# Nanobody substitutions against a fungal ubiquitin-like domain

A lysine on a target loop offers a positive charge beside an exposed strand and a neighboring helix. This site belongs to a ubiquitin-like domain-containing protein from Agaricomycetes. All structures and outcomes here are computed, so the predicted effects on binding may be mistaken.

Target sequence: MSQEPEDVKPKININIQTDDGTKITVLVRRDTKFSKVFQAAEKNSGKSQARTFKFTYEGKRIQKEETPAEVDMEDGDTIDAHLGQVGGGHPW

Starting nanobody: QVQLQESGGGLVQAGGSLRLSCAASGNTAGINKSGWYRQAPGKERELVAGIDSGGSTVYADSVKGRFTISRDNAKNTVYLQMNSLKPEDTAVYYCAVLKLIDRRTGLDILYWGQGTQVTVSS

Backbone model:
Amino acid sequence: MSQEPEDVKPKININIQTDDGTKITVLVRRDTKFSKVFQAAEKNSGKSQARTFKFTYEGKRIQKEETPAEVDMEDGDTIDAHLGQVGGGHPW
Amino acid sequence: QVQLQESGGGLVQAGGSLRLSCAASGNTAGINKSGWYRQAPGKERELVAGIDSGGSTVYADSVKGRFTISRDNAKNTVYLQMNSLKPEDTAVYYCAVLKLIDRRTGLDILYWGQGTQVTVSS
């Protein structure tokens, strides 16, 4: 831990809780785009279809270009990850 | 996804020793920091010992000289050797690891074990 420039800036803990009861915690700077956070959550799930999750914070859909700072997230807050329709790129 | 399983806890008399183990399974690539935390009833979880990928260690002042953290990378296992145990060491001990996901942003995933009880009787 003697020299890690990214680790010098404060990170917050964000919990990501999926519908199946799985919960992971990510440590992230408040200015990190959610696209990176979403990618981490999807990769951790082991799903081959990485874009199957819908992410919400306090009931609102979070956009991948937003940051924790922009939505006023605090340390320890939770993002809900909802499993979407798998493999269905054709609504009809 | 990483699963952590602690073992080695139990009841021991003051002055005794225990060795805790934390076995990591699943997608363990990218784990670069591991540690042991403990939580006594009514208290906050505190760092006990940590070890990074380079082998550098840190210890809480209350355990220095008594506890030793080590790892066996071939087994994906981290150990906490606890010697000269005291009643104040009584707590649930948790293994934790950080897996680096993105170097540019420093984004990590934090994984916790379920905990193992250590009780030190006088």

Numbering runs sequentially along each chain, not by an antibody scheme. The nanobody engages mainly through its CDR3 loop, which pairs backbone to backbone with the target strand at Thr25 and Leu27 and reaches the lysine, Lys11. Substitutions are always in the binder, and each mutant is compared with the parent sequence, the best design so far.

## Leu107Glu and Asp108Phe

What happens when neighbors trade charged and nonpolar character? The mutant ranks far worse, with no reliable pose. Leu107 rests against target Val26, Val28, Lys36 and Val37, while Asp108 forms a salt bridge with target Lys11. Burying a charge or losing that bridge could each be responsible.

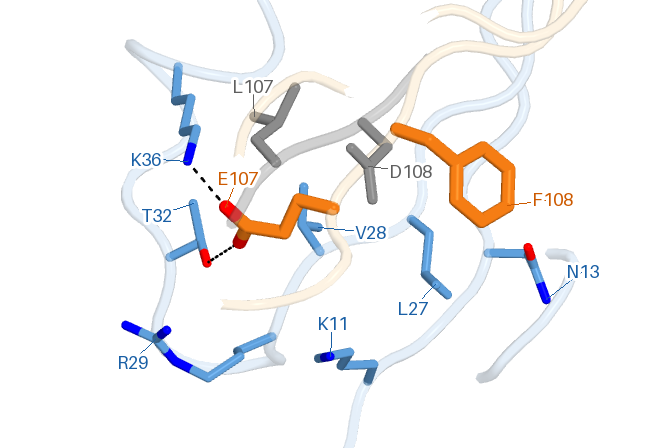
Leu107Glu and Asp108Phe near Lys11, Val28 and Lys36, with old side chains gray, new ones orange and target residues blue. These views use one predicted model apiece and draw its polar contacts as dashes; the text counts only contacts that most of the models share.

## Tyr111Thr

Can a smaller hydroxyl-bearing residue replace tyrosine? Threonine ranks far worse and leaves the pose uncertain. Tyr111 lies against target Asn44 and hydrogen-bonds to it, and threonine probably lacks the reach.

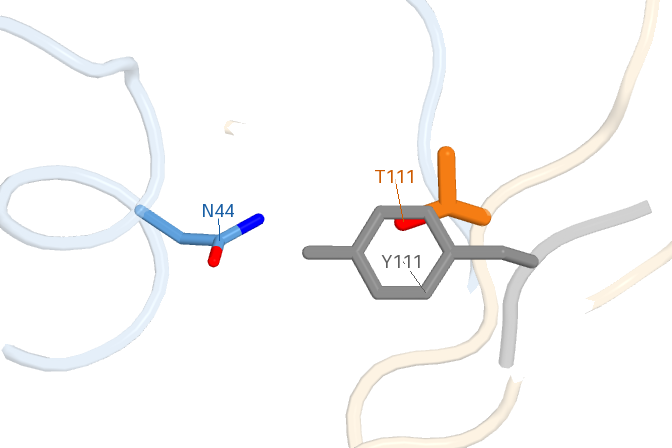
Tyr111Thr beside target Asn44.

## Gly106Arg and Asp108Glu

How do longer side chains fare around the lysine? This pair ranks far worse, without a dependable pose. In the parent sequence, the Gly106 backbone and the Asp108 side chain both engage target Lys11. Arginine might repel it, but the pair cannot separate the effects.

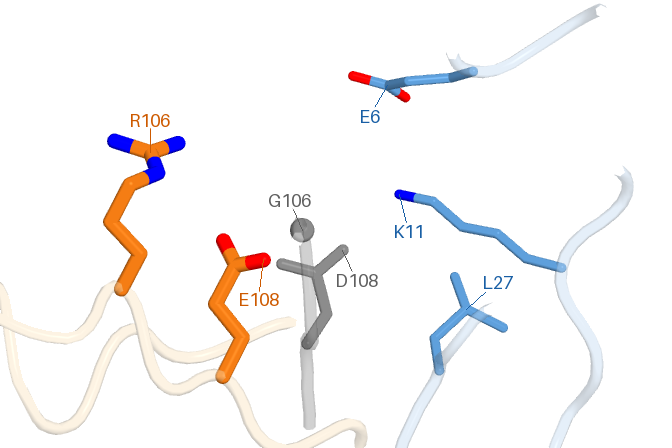
Gly106Arg and Asp108Glu near target Glu6, Lys11 and Leu27.

## Gly106Trp

Does an uncharged ring suit this position? It ranks far worse, and no convincing complex emerges. Glycine's backbone hydrogen bond to target Lys11 may need a conformation or close approach that bulky side chains prevent.

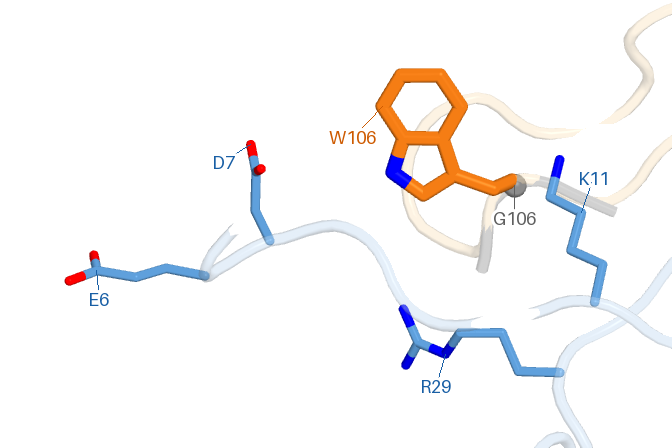
Gly106Trp near target Glu6, Asp7, Lys11 and Arg29.

## Asp108Glu

What does lengthening the acid do by itself? The mutant ranks better and becomes the parent sequence. Glutamate keeps the salt bridge to target Lys11 and the backbone bond to Leu27, although binder Leu110 loses its Leu27 contact. Extra reach may ease the bridge's geometry. The result also points to arginine as the liability in the earlier pair.

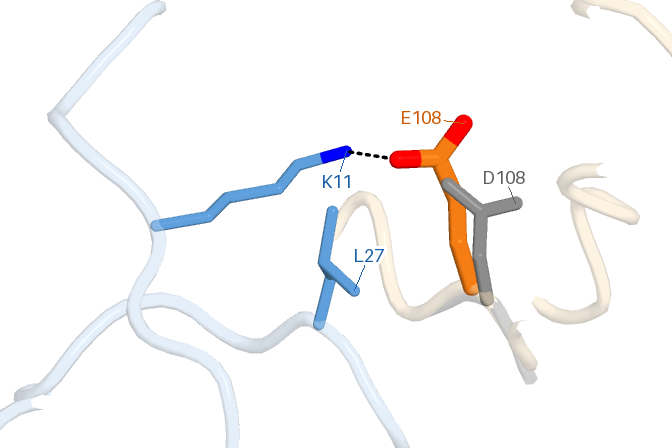
Asp108Glu with target Lys11 and Leu27.

## Leu107Arg and Glu108Gly

How do an added base and a deleted acid combine? Together they rank far worse, and the pose is unresolved. Arginine brings charge to leucine's patch of target valines, while glycine cannot form the Lys11 salt bridge. Either might suffice.

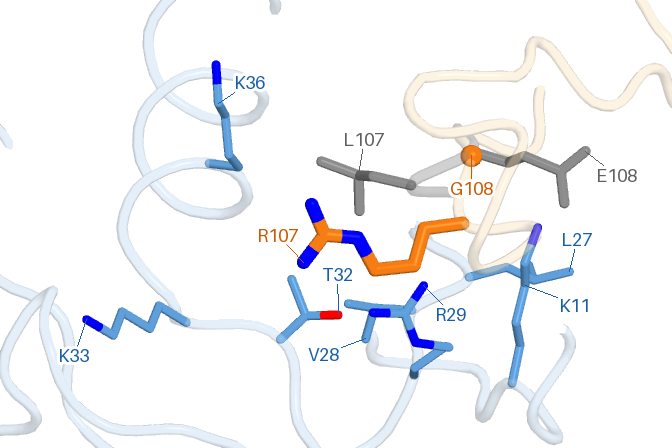
Leu107Arg and Glu108Gly laid onto the earlier pose, near target Lys11, Val28 and Lys36.

## Thr28Ile

Does a more hydrophobic CDR1 residue matter? The ranking is about the same, so threonine stays. Neither side chain makes steady contact with the target. Binder Gln1 loses its contact with target Asn44, apparently at little cost.

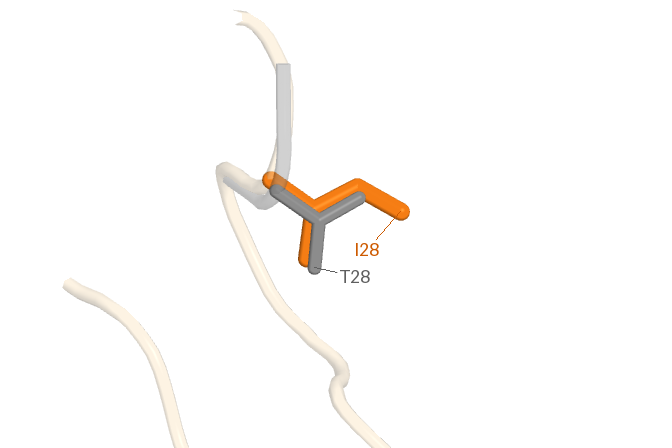
Thr28Ile, with no target residue close enough to draw.

## Glu108Trp

Can an aromatic ring stand in for the acid? Tryptophan ranks far worse, giving no trustworthy pose. It cannot reproduce glutamate's salt bridge with target Lys11, and its bulk may disturb the backbone pairing at Leu27.

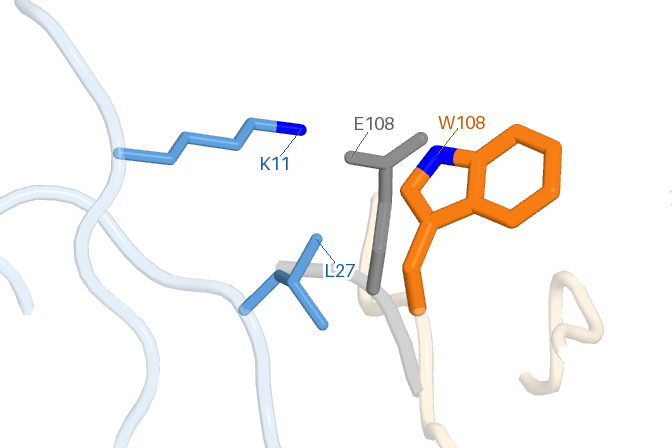
Glu108Trp near target Lys11 and Leu27.

## Leu98Arg

What follows from placing arginine against the strand? The design ranks worse. Arginine retains leucine's contact with target Leu27, which binder Glu108 now also lies against, but it puts positive charge near target Lys11. Repulsion is the likely cost.

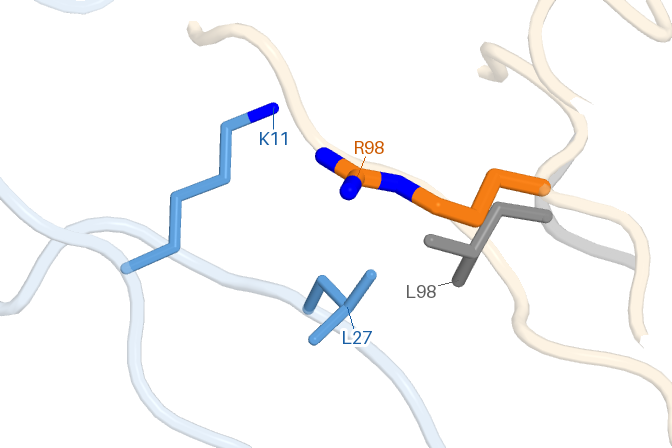
Leu98Arg near target Lys11 and Leu27.

## Leu107Gly

What if this side chain is removed? Glycine ranks far worse, with no settled pose. Nothing replaces leucine against target Val26, Val28, Lys36 and Val37, suggesting that this nonpolar contact anchors the loop.

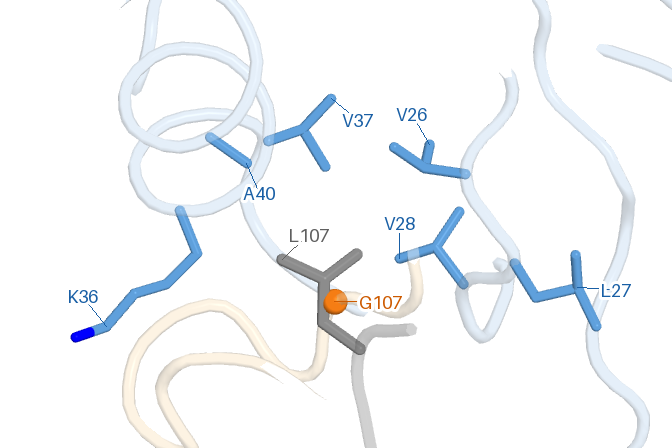
Leu107Gly laid onto the earlier pose, near target Val26, Val28, Lys36 and Val37.

## Leu107Ile and Ile109Leu

Does exchanging these isomers make a difference? The exchange ranks better and is carried forward as the parent sequence. The pose shifts: Ile107 gives up target Val26, keeps Val28, Lys36 and Val37, and adds Thr32 and Ala40. Leu109 settles against target Ile24 and Val26, where isoleucine only grazed the surface.

Binder Lys99 gains a hydrogen bond to target Asn44, binder Ile101 meets the same residue, and binder Thr105 moves from target Thr32 to Lys36. The new branching seems to fit better between strand and helix, though neither substitution can be credited alone.

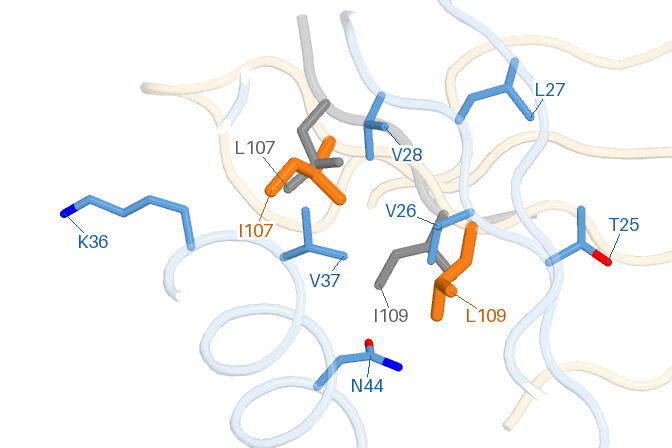
Leu107Ile and Ile109Leu near target Val26, Val28, Val37 and Asn44.

## Asp102Leu and Leu109Phe

How does more hydrophobic bulk fare? The mutant ranks far worse and cannot be placed reliably. Asp102 only brushes target Ala40, whereas Leu109 sits against target Ile24 and Val26. Crowding by phenylalanine is plausible, but losing the acid may also matter.

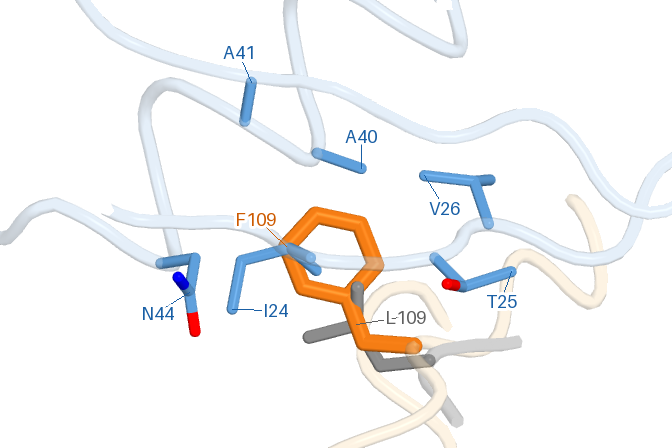
Leu109Phe near target Ile24, Val26, Ala40 and Asn44.

## Leu98Ile

Is branching important here? Isoleucine ranks about level and is not adopted. It preserves the contact with target Leu27, although binder Leu109 loses target Ile24. Either aliphatic shape appears adequate.

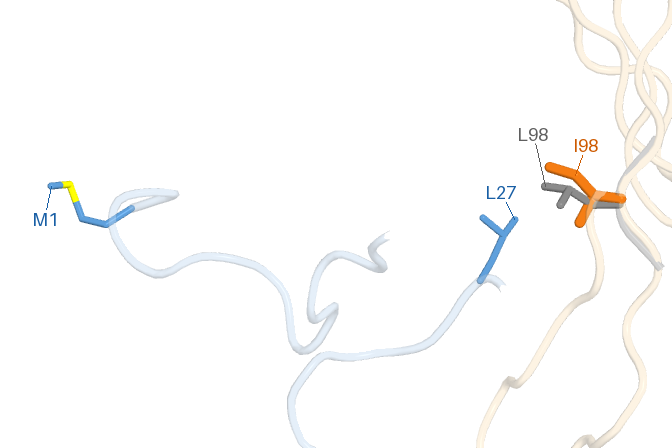
Leu98Ile near target Met1 and Leu27.

## Thr28Ile and Leu109Pro

What comes of combining a CDR1 change with proline in CDR3? The combination ranks far worse, lacking a credible pose. Thr28Ile was neutral earlier, making proline the likelier cause. It may lose leucine's contacts with target Ile24 and Val26 and distort the paired backbone on either side.

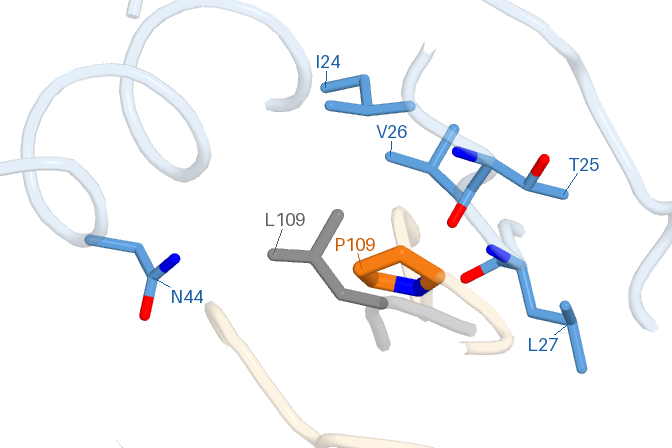
Leu109Pro laid onto the earlier pose, near target Ile24, Thr25, Val26 and Leu27.

## Asp102Glu

What does a longer acid do near the helix? It ranks worse. Glutamate rests on target Ala40, which aspartate only skims, and binder Leu109 gains target Asn44. These added contacts do not explain the decline.

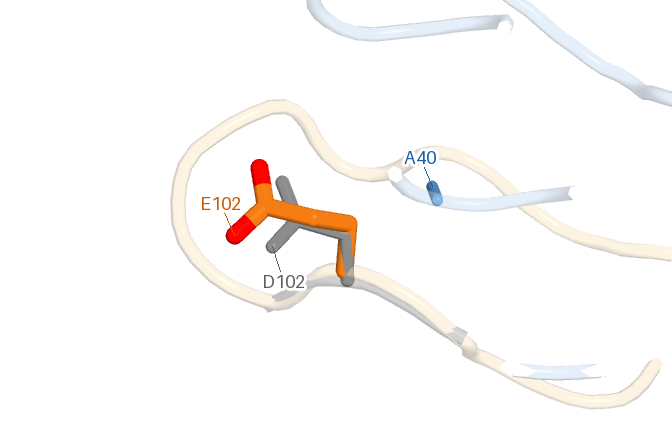
Asp102Glu beside target Ala40.

## Ile107Thr

Can a smaller, polar branched residue serve? Threonine ranks far worse. Isoleucine's close contacts around target Val28, Lys36 and Val37 fade to glancing ones or vanish, and binder Lys99 and Ile101 lose target Asn44. Binder Asp102 gains a salt bridge with target Lys36, which apparently cannot make up for the lost nonpolar bulk.

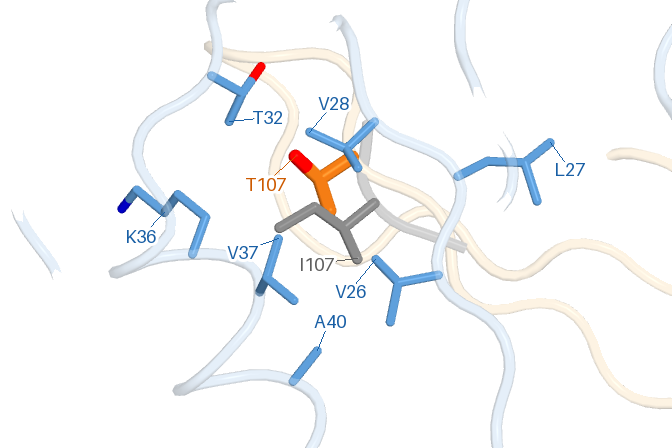
Ile107Thr near target Val28, Thr32, Lys36, Val37 and Ala40.

## Asp52Glu and Leu110Lys

How do a longer CDR2 acid and a lysine in CDR3 fare? They rank worse. Position 52 has no steady target contact with either acid. Lys110 keeps the backbone bond and side-chain contact with target Thr25 but loses leucine's contact with Leu27, a possible though unisolated cause.

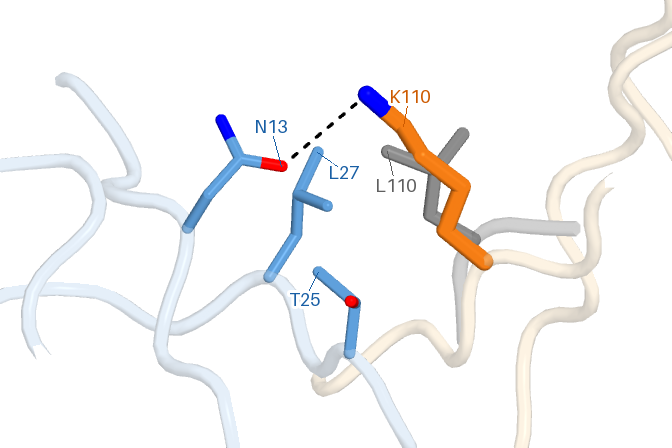
Leu110Lys near target Asn13, Thr25 and Leu27.

## Lys99Ser and Leu110Thr

What do short polar side chains do here? The mutant ranks far worse, and its placement is uncertain. Serine is probably too short for Lys99's hydrogen bond to target Asn44, and threonine offers less nonpolar surface to target Thr25 and Leu27. Their separate effects are unknown.

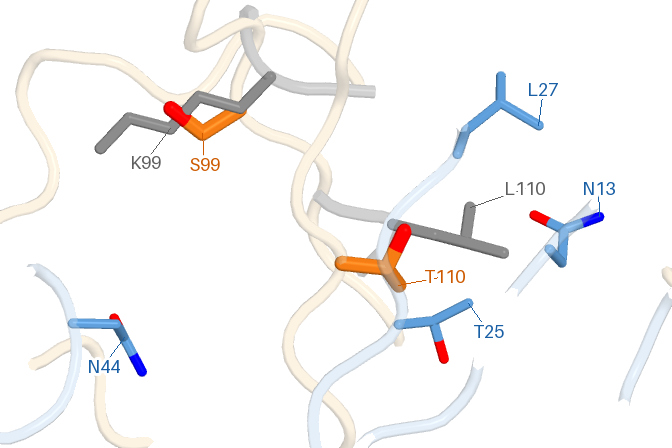
Lys99Ser and Leu110Thr near target Thr25, Leu27 and Asn44.

## The resulting design

The best design carries Leu107Ile, Asp108Glu and Ile109Leu. It ranks far better than the start, and its predicted interface is moderately confident.

Final nanobody: QVQLQESGGGLVQAGGSLRLSCAASGNTAGINKSGWYRQAPGKERELVAGIDSGGSTVYADSVKGRFTISRDNAKNTVYLQMNSLKPEDTAVYYCAVLKLIDRRTGIELLYWGQGTQVTVSS

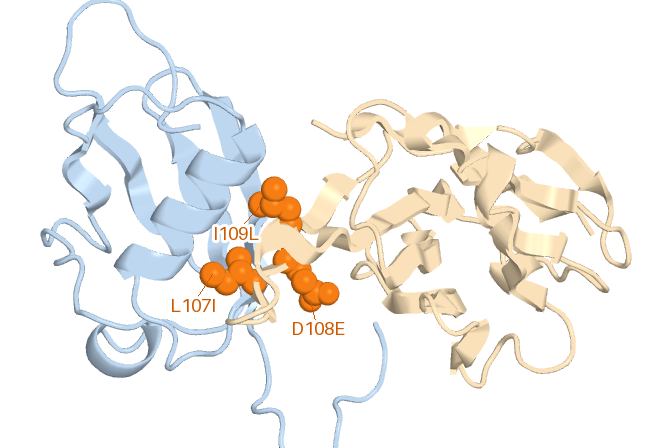
The whole complex, target pale blue and binder pale orange, with side chains that differ from the start as orange spheres.

## What this target wants

The predictions favor a CDR3 that pairs with the target strand at Thr25 and Leu27, with binder positions 106 to 110 carrying the interface. Target Lys11 is best met by glycine at 106 and an acid at 108, preferably glutamate. Between strand and helix, the favored pair is isoleucine at 107, against target Val28, Val37 and Ala40, and leucine at 109, against target Ile24 and Val26.

Aliphatic side chains at binder positions 98 and 110 suit target Leu27. Target Asn44 appears to favor a long hydrogen-bonding partner, supplied first by binder Tyr111 and later by Lys99. Binder position 102 fares better as aspartate than glutamate.

The predictions argue against positive charge near target Lys11, bulk at binder position 106, aromatic rings at 108, and small or polar residues at 107. Proline or phenylalanine at 109 also looks unfavorable, though each appears only alongside another substitution.